A minibinder against D,D-heptose 1,7-bisphosphate phosphatase

The surface covered by the binder was a largely hydrophobic stretch of helix and sheet, bordered by loops and lysines, on D,D-heptose 1,7-bisphosphate phosphatase from Bacteroidota. The 93-residue binder laid its first helix across this patch and paired its third strand with a target strand. All structures and binding outcomes here were computed, not measured.

Target sequence: MRPVLFIDRDGVVLQEPPTDFQIDSISKTSFVKGSISALAQIASSFDYYKVMVTNQDGLGTDSYPEETFFPFHNLMLRTLEGEGFVFDEMIIDRTFASENQPTRKPGTALLQHFFNTAQFDLTRSFVIGDRWSDIQLAKNLGCKAI

Starting binder sequence: GIRIILRRRDDDDDGDAGEYRLDLEFDDDDVIHIRVRALGGGDDEDEDFTRELWWVAVYFILEYFPENGLDDVDEEEIEEELYERLERFLRRQ

The two are predicted to dock like this:
């Protein structure tokens, strides 16, 4: 049974742009200072199953085309991989908040396989994120929040 | 909770010396609140540095709390160990 680390992207790994919540150009973002080094150390020091969980309102629609999202997202992944950190899974909800879908944090519809206690130990797991939705996600999963 | 006051590297004072506050709180719902802020009004460089300190604290939490809930927290011990960790980080800057 492995503990899981559920990690938000925006505001945790990547800085959110000050004008909107879409990281759709390279000029809008950078890594949160210290995140690369910390994530590399986490990967080398602990045996967490590492999962990104992020709400990306409208991804795949005209308001947020995939071609503006994935180049920067993939650059983030390659940069982290070069320092020794790899997400084992990436859970991306694409719906708008107004759709009230259970796939969007704090809902757990895309995370149900983590309740398998033969594979994962949620009592030793954490959600890392600074928003209300991350705190409530941790409660819904039965793990700790940071 | 735990409150730690930190001063950024006391080199020859030819650069900006910063003072920072880290608050660590453990609530009844298994939430660990880590808040870091600059005590001098903060600019972009201070905001970057508060995130670095935040990550140091996150790593410390992941190292310190391997198994149990937050029922048996020794706040004095955590304060001492976290302070030493943060001070070591500051000396490397």
């Amino acid at each position: 049974m492995r503990p899981v680390l559920f990690i938000d992207r925006d505001g945790v790994v990547l800085q959110e742009p000050p004008t909107d919540f879409q990281i759709d150009s390279i000029s809008k973002t950078s890594f949160v200072k210290g995140s690369i080094s910390a994530l590399a150390q986490i990967a080398s020091s602990f045996d967490y199953y590492k999962v990104m969980v992020t709400n990306q309102d409208g991804l795949g629609t005209d308001s947020y085309p995939e071609e503006t999202f994935f180049p920067f997202h993939n650059l983030m992944l390659r940069t982290l991989e070069g320092e020794g950190f790899v997400f084992d899974e990436m859970i991306i909800d694409r719906t708008f908040a107004s759709e009230n879908q259970p796939t969007r944090k704090p809902g757990t519809a895309l995370l149900q396989h983590f309740f398998n206690t033969a594979q994962f130990d949620l009592t030793r797991s954490f959600v890392i994120g600074d928003r209300w939705s991350d705190i409530q996600l941790a409660k819904n999963l039965g793990c700790k929040a940071i | 909770g735990i409150r730690i006051i930190l001063r950024r590297r006391d080199d020859d004072d030819d650069g900006d010396a910063g003072e920072y506050r880290l608050d660590l709180e453990f609530d009844d719902d298994d939430v660990i609140h880590i808040r870091v802020r600059a005590l001098g009004g903060g600019d972009d460089e201070d905001e970057d540095f508060t995130r670095e300190l935040w990550w140091v604290a996150v790593y410390f939490i992941l190292e310190y709390f391997p198994e149990n809930g937050l029922d048996d927290v020794d706040e004095e011990e955590i304060e001492e160990e976290l302070y030493e960790r943060l001070e070591r980080f500051l000396r490397r800057q």

Each mutant was compared with the parent sequence, meaning the best design up to that point. Mutations always refer to the binder.

1. E63A shortened a helix residue that lay against target F46. The predicted effect on binding was neutral. Alanine still touched F46, suggesting that the carboxylate had contributed little.

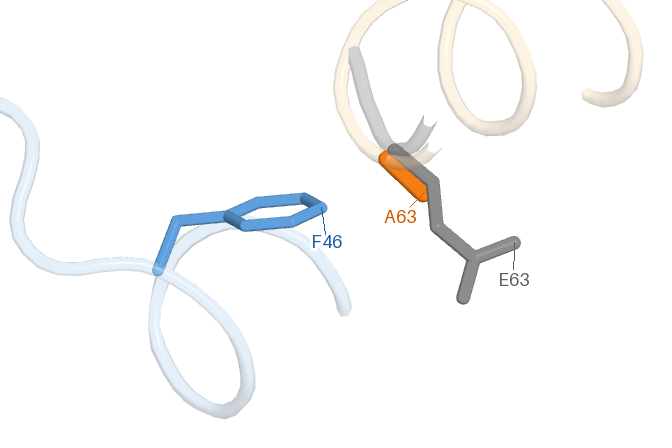
E63A beside target F46, with the old side chain gray, the new one orange and target residues blue. Dashes in these pictures mark polar contacts in a single prediction; a bond that most other predictions lack is treated as absent in the text.

2. L62I+E63Y+F65M changed neighboring helix positions. L62 had sat among target L5, I42, F46, Y48 and F126, while E63 met F46 and F65 grazed F126. Predicted affinity was maintained. I62 lost I42, Y63 stayed on F46 and M65 settled against F126, so the patch apparently accepted a different hydrophobic arrangement.

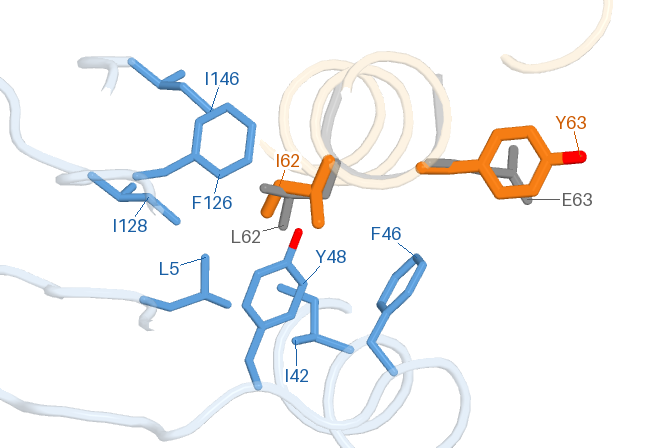
L62I and E63Y near target L5, I42, F46, Y48 and F126.

3. D48Q replaced a helix aspartate that hydrogen-bonded to target Q15 and leaned on K33. The modelled verdict was inconsequential. Glutamine kept only the K33 contact, implying that neither the hydrogen bond nor the charge was essential.

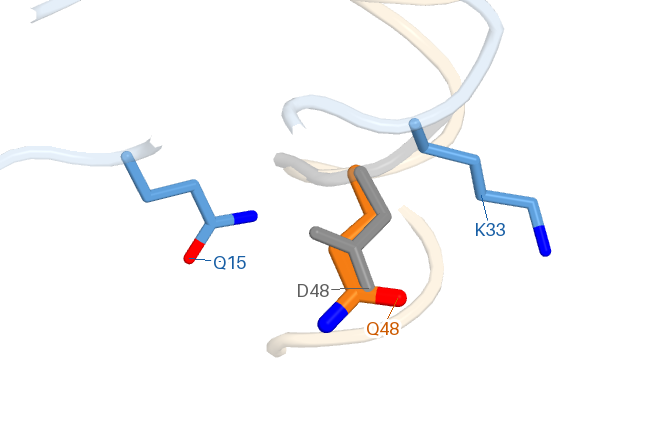
D48Q with target Q15 and K33.

4. L62R put a charge in place of the leucine nestled among target L5, I42, F46, Y48 and F126. The prediction was strongly unfavorable. No reliable bound structure emerged, probably because burying arginine among these side chains would cost its hydration without supplying a countercharge.

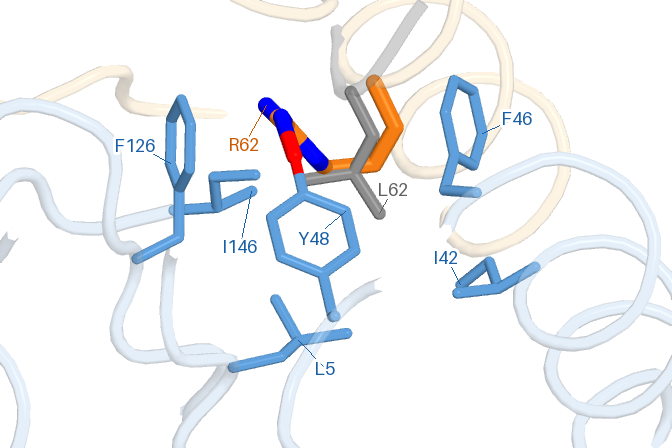
L62R and the target pocket around L5, I42, F46 and F126.

5. D48E lengthened the acid that met target Q15 and K33. Computed affinity held steady. Glutamate stayed against K33 but, like glutamine, gave up the Q15 bond, perhaps because the extra methylene misplaced its polar end.

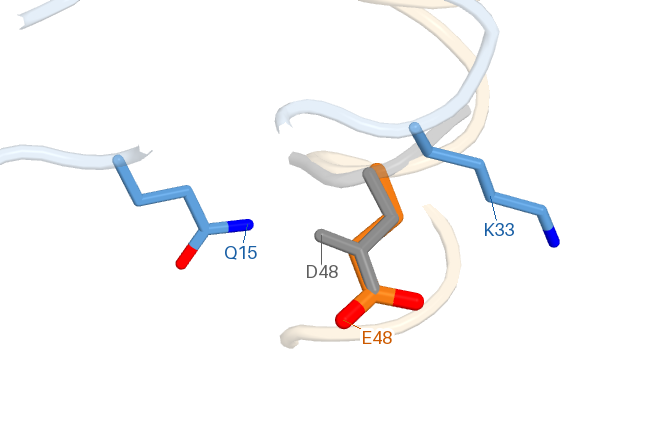
D48E with target Q15 and K33.

6. I32W+E52F+Y59E altered both strand and helix. I32 had paired with the backbone of target A145, E52 formed a salt bridge with K33, and Y59 covered Q41, I42, S45 and F46, hydrogen-bonding to S45. The combination was predicted to be inconsequential. W32 kept the pairing and reached I146, F52 lay on K33 and G34, and E59 touched only A38 and Q41. Gains may have offset losses.

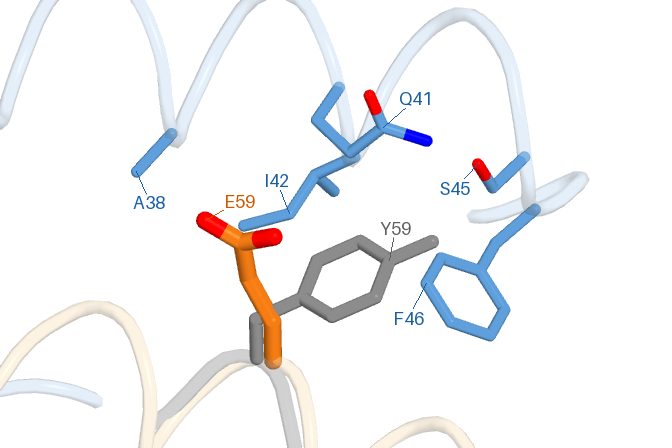
Y59E facing target A38, Q41, I42, S45 and F46.

7. E52A+E63A+E80R removed the glutamates at target K33 and F46, plus another in the second helix with no steady target contact. The computed call was favorable, and this mutant became the parent sequence. A52 formed a backbone hydrogen bond with K33, A63 stayed on F46, and R80 remained off the interface. Binder F49, W54 and V58 gained contacts with target K33, V12 and I128, respectively. A smaller residue 52 may have let the helix sit closer, but its contribution was not isolated, and E63A alone had been neutral.

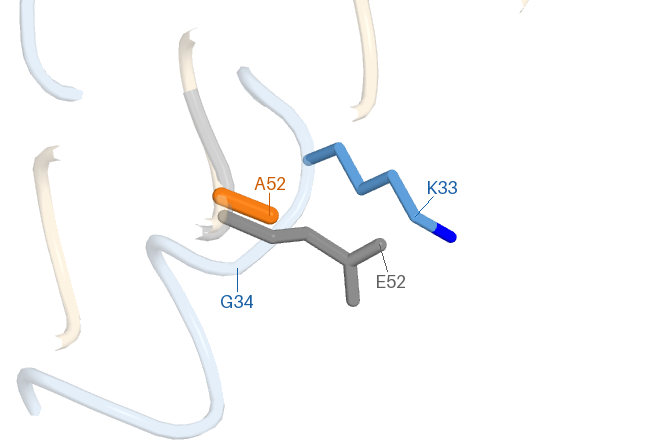
E52A beside target K33 and G34.

8. F49M replaced the helix phenylalanine now resting on target K33. Predicted affinity was unchanged. Methionine made the same contact, so the lysine's aliphatic stem apparently did not need an aromatic partner.

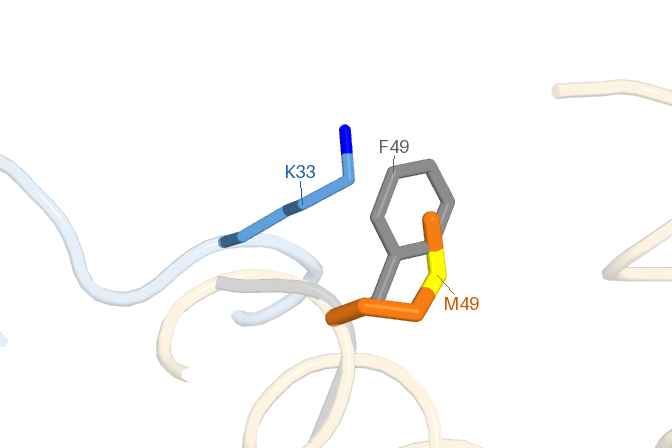
F49M against target K33.

9. D48E was tried in the new parent sequence, where aspartate still met target Q15 and K33. The model again found it inconsequential. The Q15 bond disappeared and the K33 contact stayed, reinforcing the impression that this bond was dispensable.

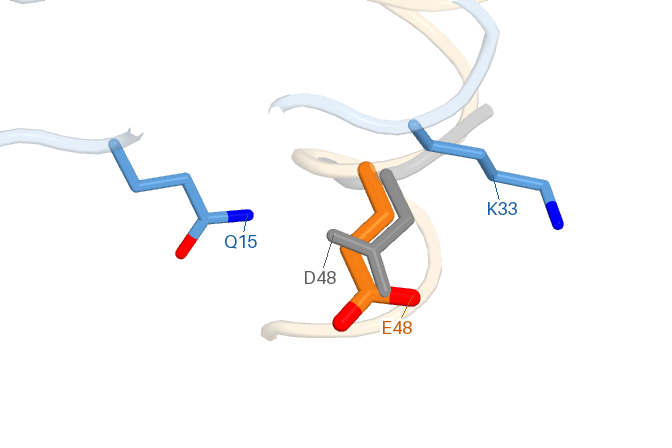
D48E near target Q15 and K33.

10. W55S removed a helix tryptophan that packed against target V12, G34, S35, A38 and L39 and hydrogen-bonded to the V12 backbone. The predicted effect was severely unfavorable. Serine only brushed V32 and K33, and the hydrogen bonds from binder A52 to target K33 and binder Y59 to target S45 also vanished. The indole, offering both a broad nonpolar face and an NH donor, probably anchored the helix.

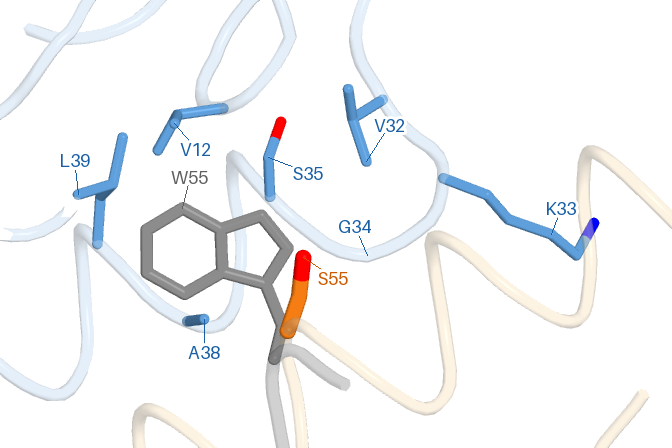
W55S amid target V12, G34, S35, A38 and L39.

11. L62W enlarged the residue seated against target L5, I42, F46 and F126. Modelled affinity worsened. Tryptophan additionally reached S45 and Y48, but binder Y59 and A63 both came off target F46. The ring was probably too bulky, gaining contacts at its neighbors' expense.

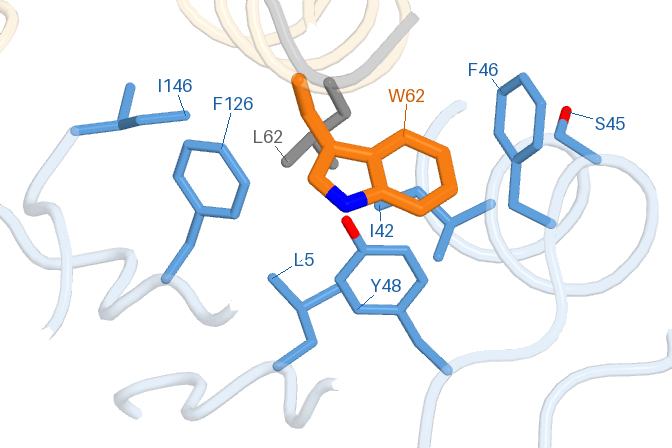
L62W among target L5, I42, S45, F46, Y48 and F126.

12. A63L added bulk where alanine touched target F46. The computed verdict was inconsequential. Leucine kept that contact, while binder R51 lost its hydrogen bond to target G11. Position 63 seemed indifferent to side-chain size.

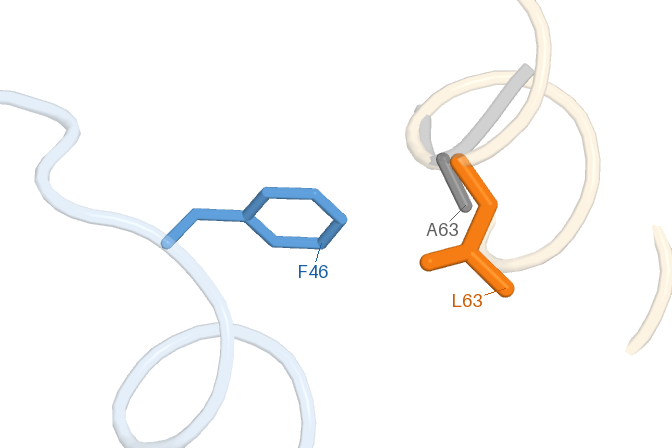
A63L beside target F46.

13. D48N swapped the acid at target Q15 and K33 for an amide of matching length. The predicted call was neutral. Asparagine preserved both interactions, suggesting that length governed the Q15 bond, although keeping it brought no evident advantage.

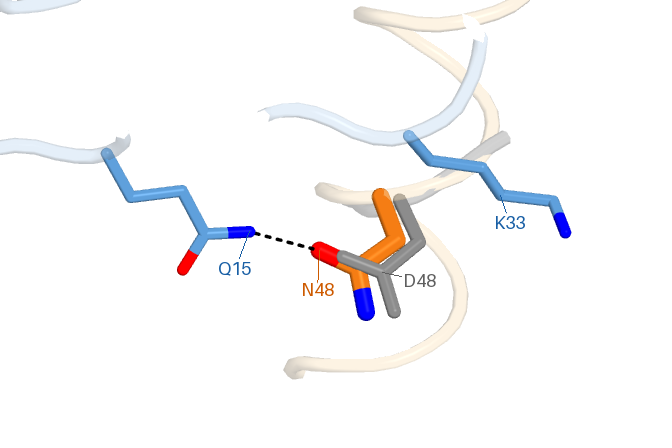
D48N with target Q15 and K33.

14. V31K+I32V+Q93L changed the pairing strand and the C-terminus. V31 had rested on target I135 and A145, I32 paired with A145 and touched I146, and Q93 grazed K33. Predicted affinity fell sharply. K31 still lay on I135 and A145, V32 kept the pairing but lost I146, and L93 made no steady contact. Binder V58 also left target I128. A lysine on a nonpolar spot near target K139 and K144 was a plausible cause, but no mutation was tested alone.

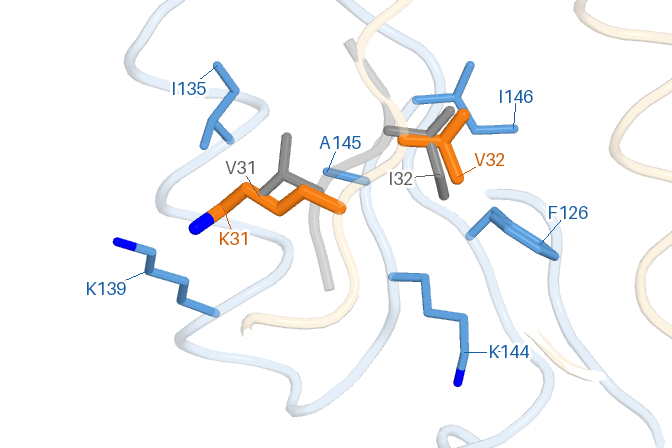
V31K and I32V near target I135, K139, K144, A145 and I146.

15. L62V shrank the leucine lying against target L5, I42, F46 and F126. The prediction showed no appreciable change. Valine lost F46 but gained packing and a backbone hydrogen bond with target Y48, while binder I61 reached target F126. The pocket seemed to accommodate a smaller aliphatic residue more readily than a large or charged one.

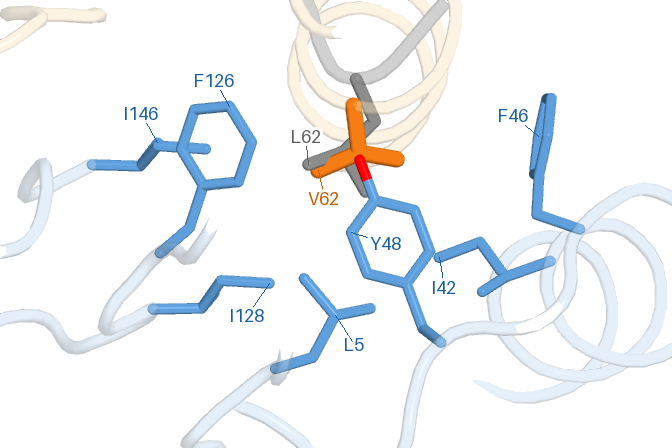
L62V among target L5, I42, F46, Y48 and F126.

16. R51S removed a helix arginine that hydrogen-bonded to the target G11 backbone and lay on V32. The computed effect was neutral. Serine barely reached V32 and K33, so the arginine's interactions had probably added little net stability.

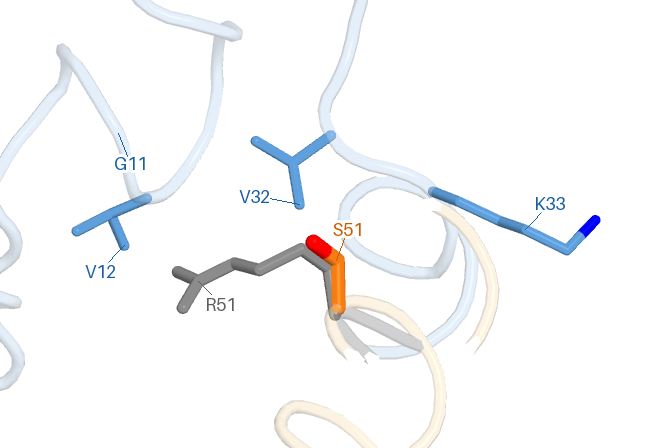
R51S near target G11, V12, V32 and K33.

17. P66E replaced a proline late in the first helix that only skimmed target Y48. Predicted affinity improved, and this mutant became the parent sequence. Glutamate packed against target F46, while binder D29 lost its packing on target K139. Restoring a backbone NH may have relaxed the helix, and the new F46 contact may also have helped.

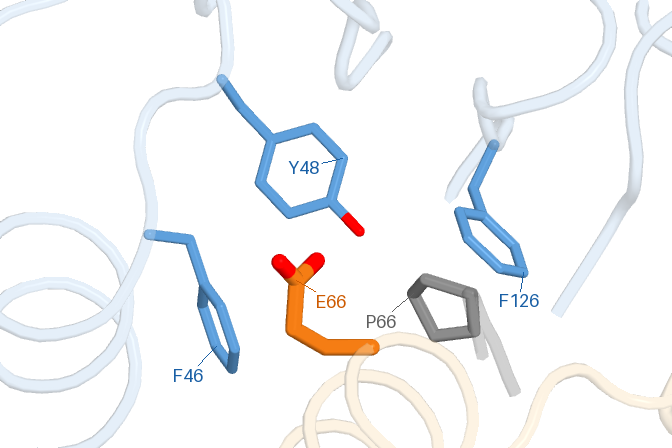
P66E near target F46, Y48 and F126.

18. R9A+Y59F+V73I changed loop residues 9 and 73, neither steadily touching the target, and the tyrosine spanning target Q41, I42, S45 and F46. The modelled verdict was inconsequential. The loop positions stayed off the interface, and F59 kept the packing without the S45 hydrogen bond, suggesting that the hydroxyl was unnecessary.

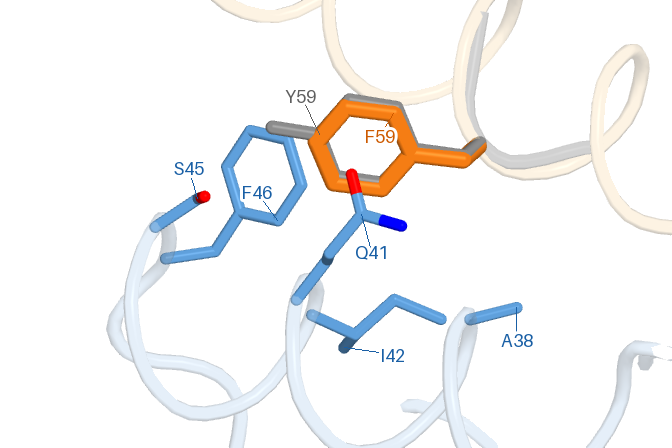
Y59F against target Q41, I42, S45 and F46.

19. Y59I removed the ring that covered target Q41, I42, S45 and F46, along with its bond to S45. The predicted call was neutral. Isoleucine met A38, Q41 and I42 instead, while binder A52 lost its backbone bond to target K33 and binder L62 left target I146. As the glutamate mutant had hinted, this position apparently did not require an aromatic residue.

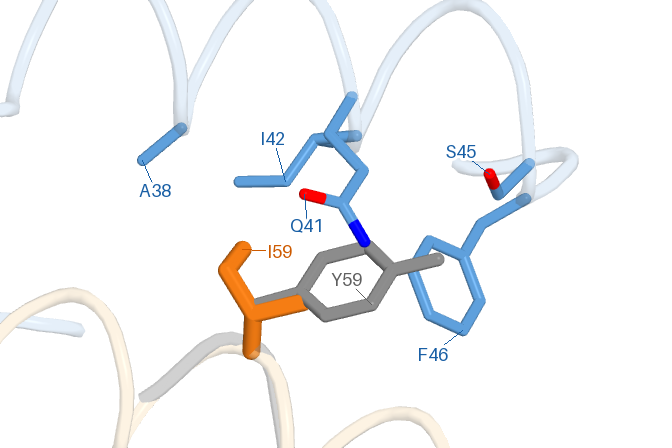
Y59I facing target A38, Q41, I42, S45 and F46.

The best design overall carried E52A+E63A+P66E+E80R. It was predicted to bind better than the starting design, with a confidently modelled interface.

Final binder sequence: GIRIILRRRDDDDDGDAGEYRLDLEFDDDDVIHIRVRALGGGDDEDEDFTRALWWVAVYFILAYFEENGLDDVDEEEIERELYERLERFLRRQ

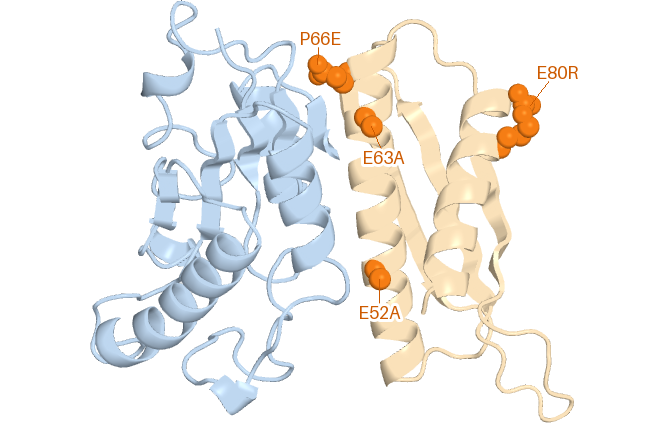
The final complex, with the target pale blue, the binder pale orange and side chains that differ from the start as orange spheres.

For this target, the predictions favored a hydrophobic helix face anchored at binder positions 55 and 62. Position 55 was best left as tryptophan, lying on target V12, A38 and L39 and bonding to the V12 backbone. Position 62 suited leucine, valine or, in combination, isoleucine, against target L5 and F126. Alongside the helix, the favored strand paired with target A145 and kept nonpolar V31 and I32 against target I135 and I146.

The predictions also preferred glutamate to proline at binder position 66, and favored alanines at 52 and 63 with arginine at 80 as a set. Positions 48, 49, 51, 59 and 63 tolerated the substitutions tried, and their side-chain hydrogen bonds appeared optional. The choices to avoid were serine at 55, arginine or tryptophan at 62, and, with its cause unresolved, the combination V31K+I32V+Q93L.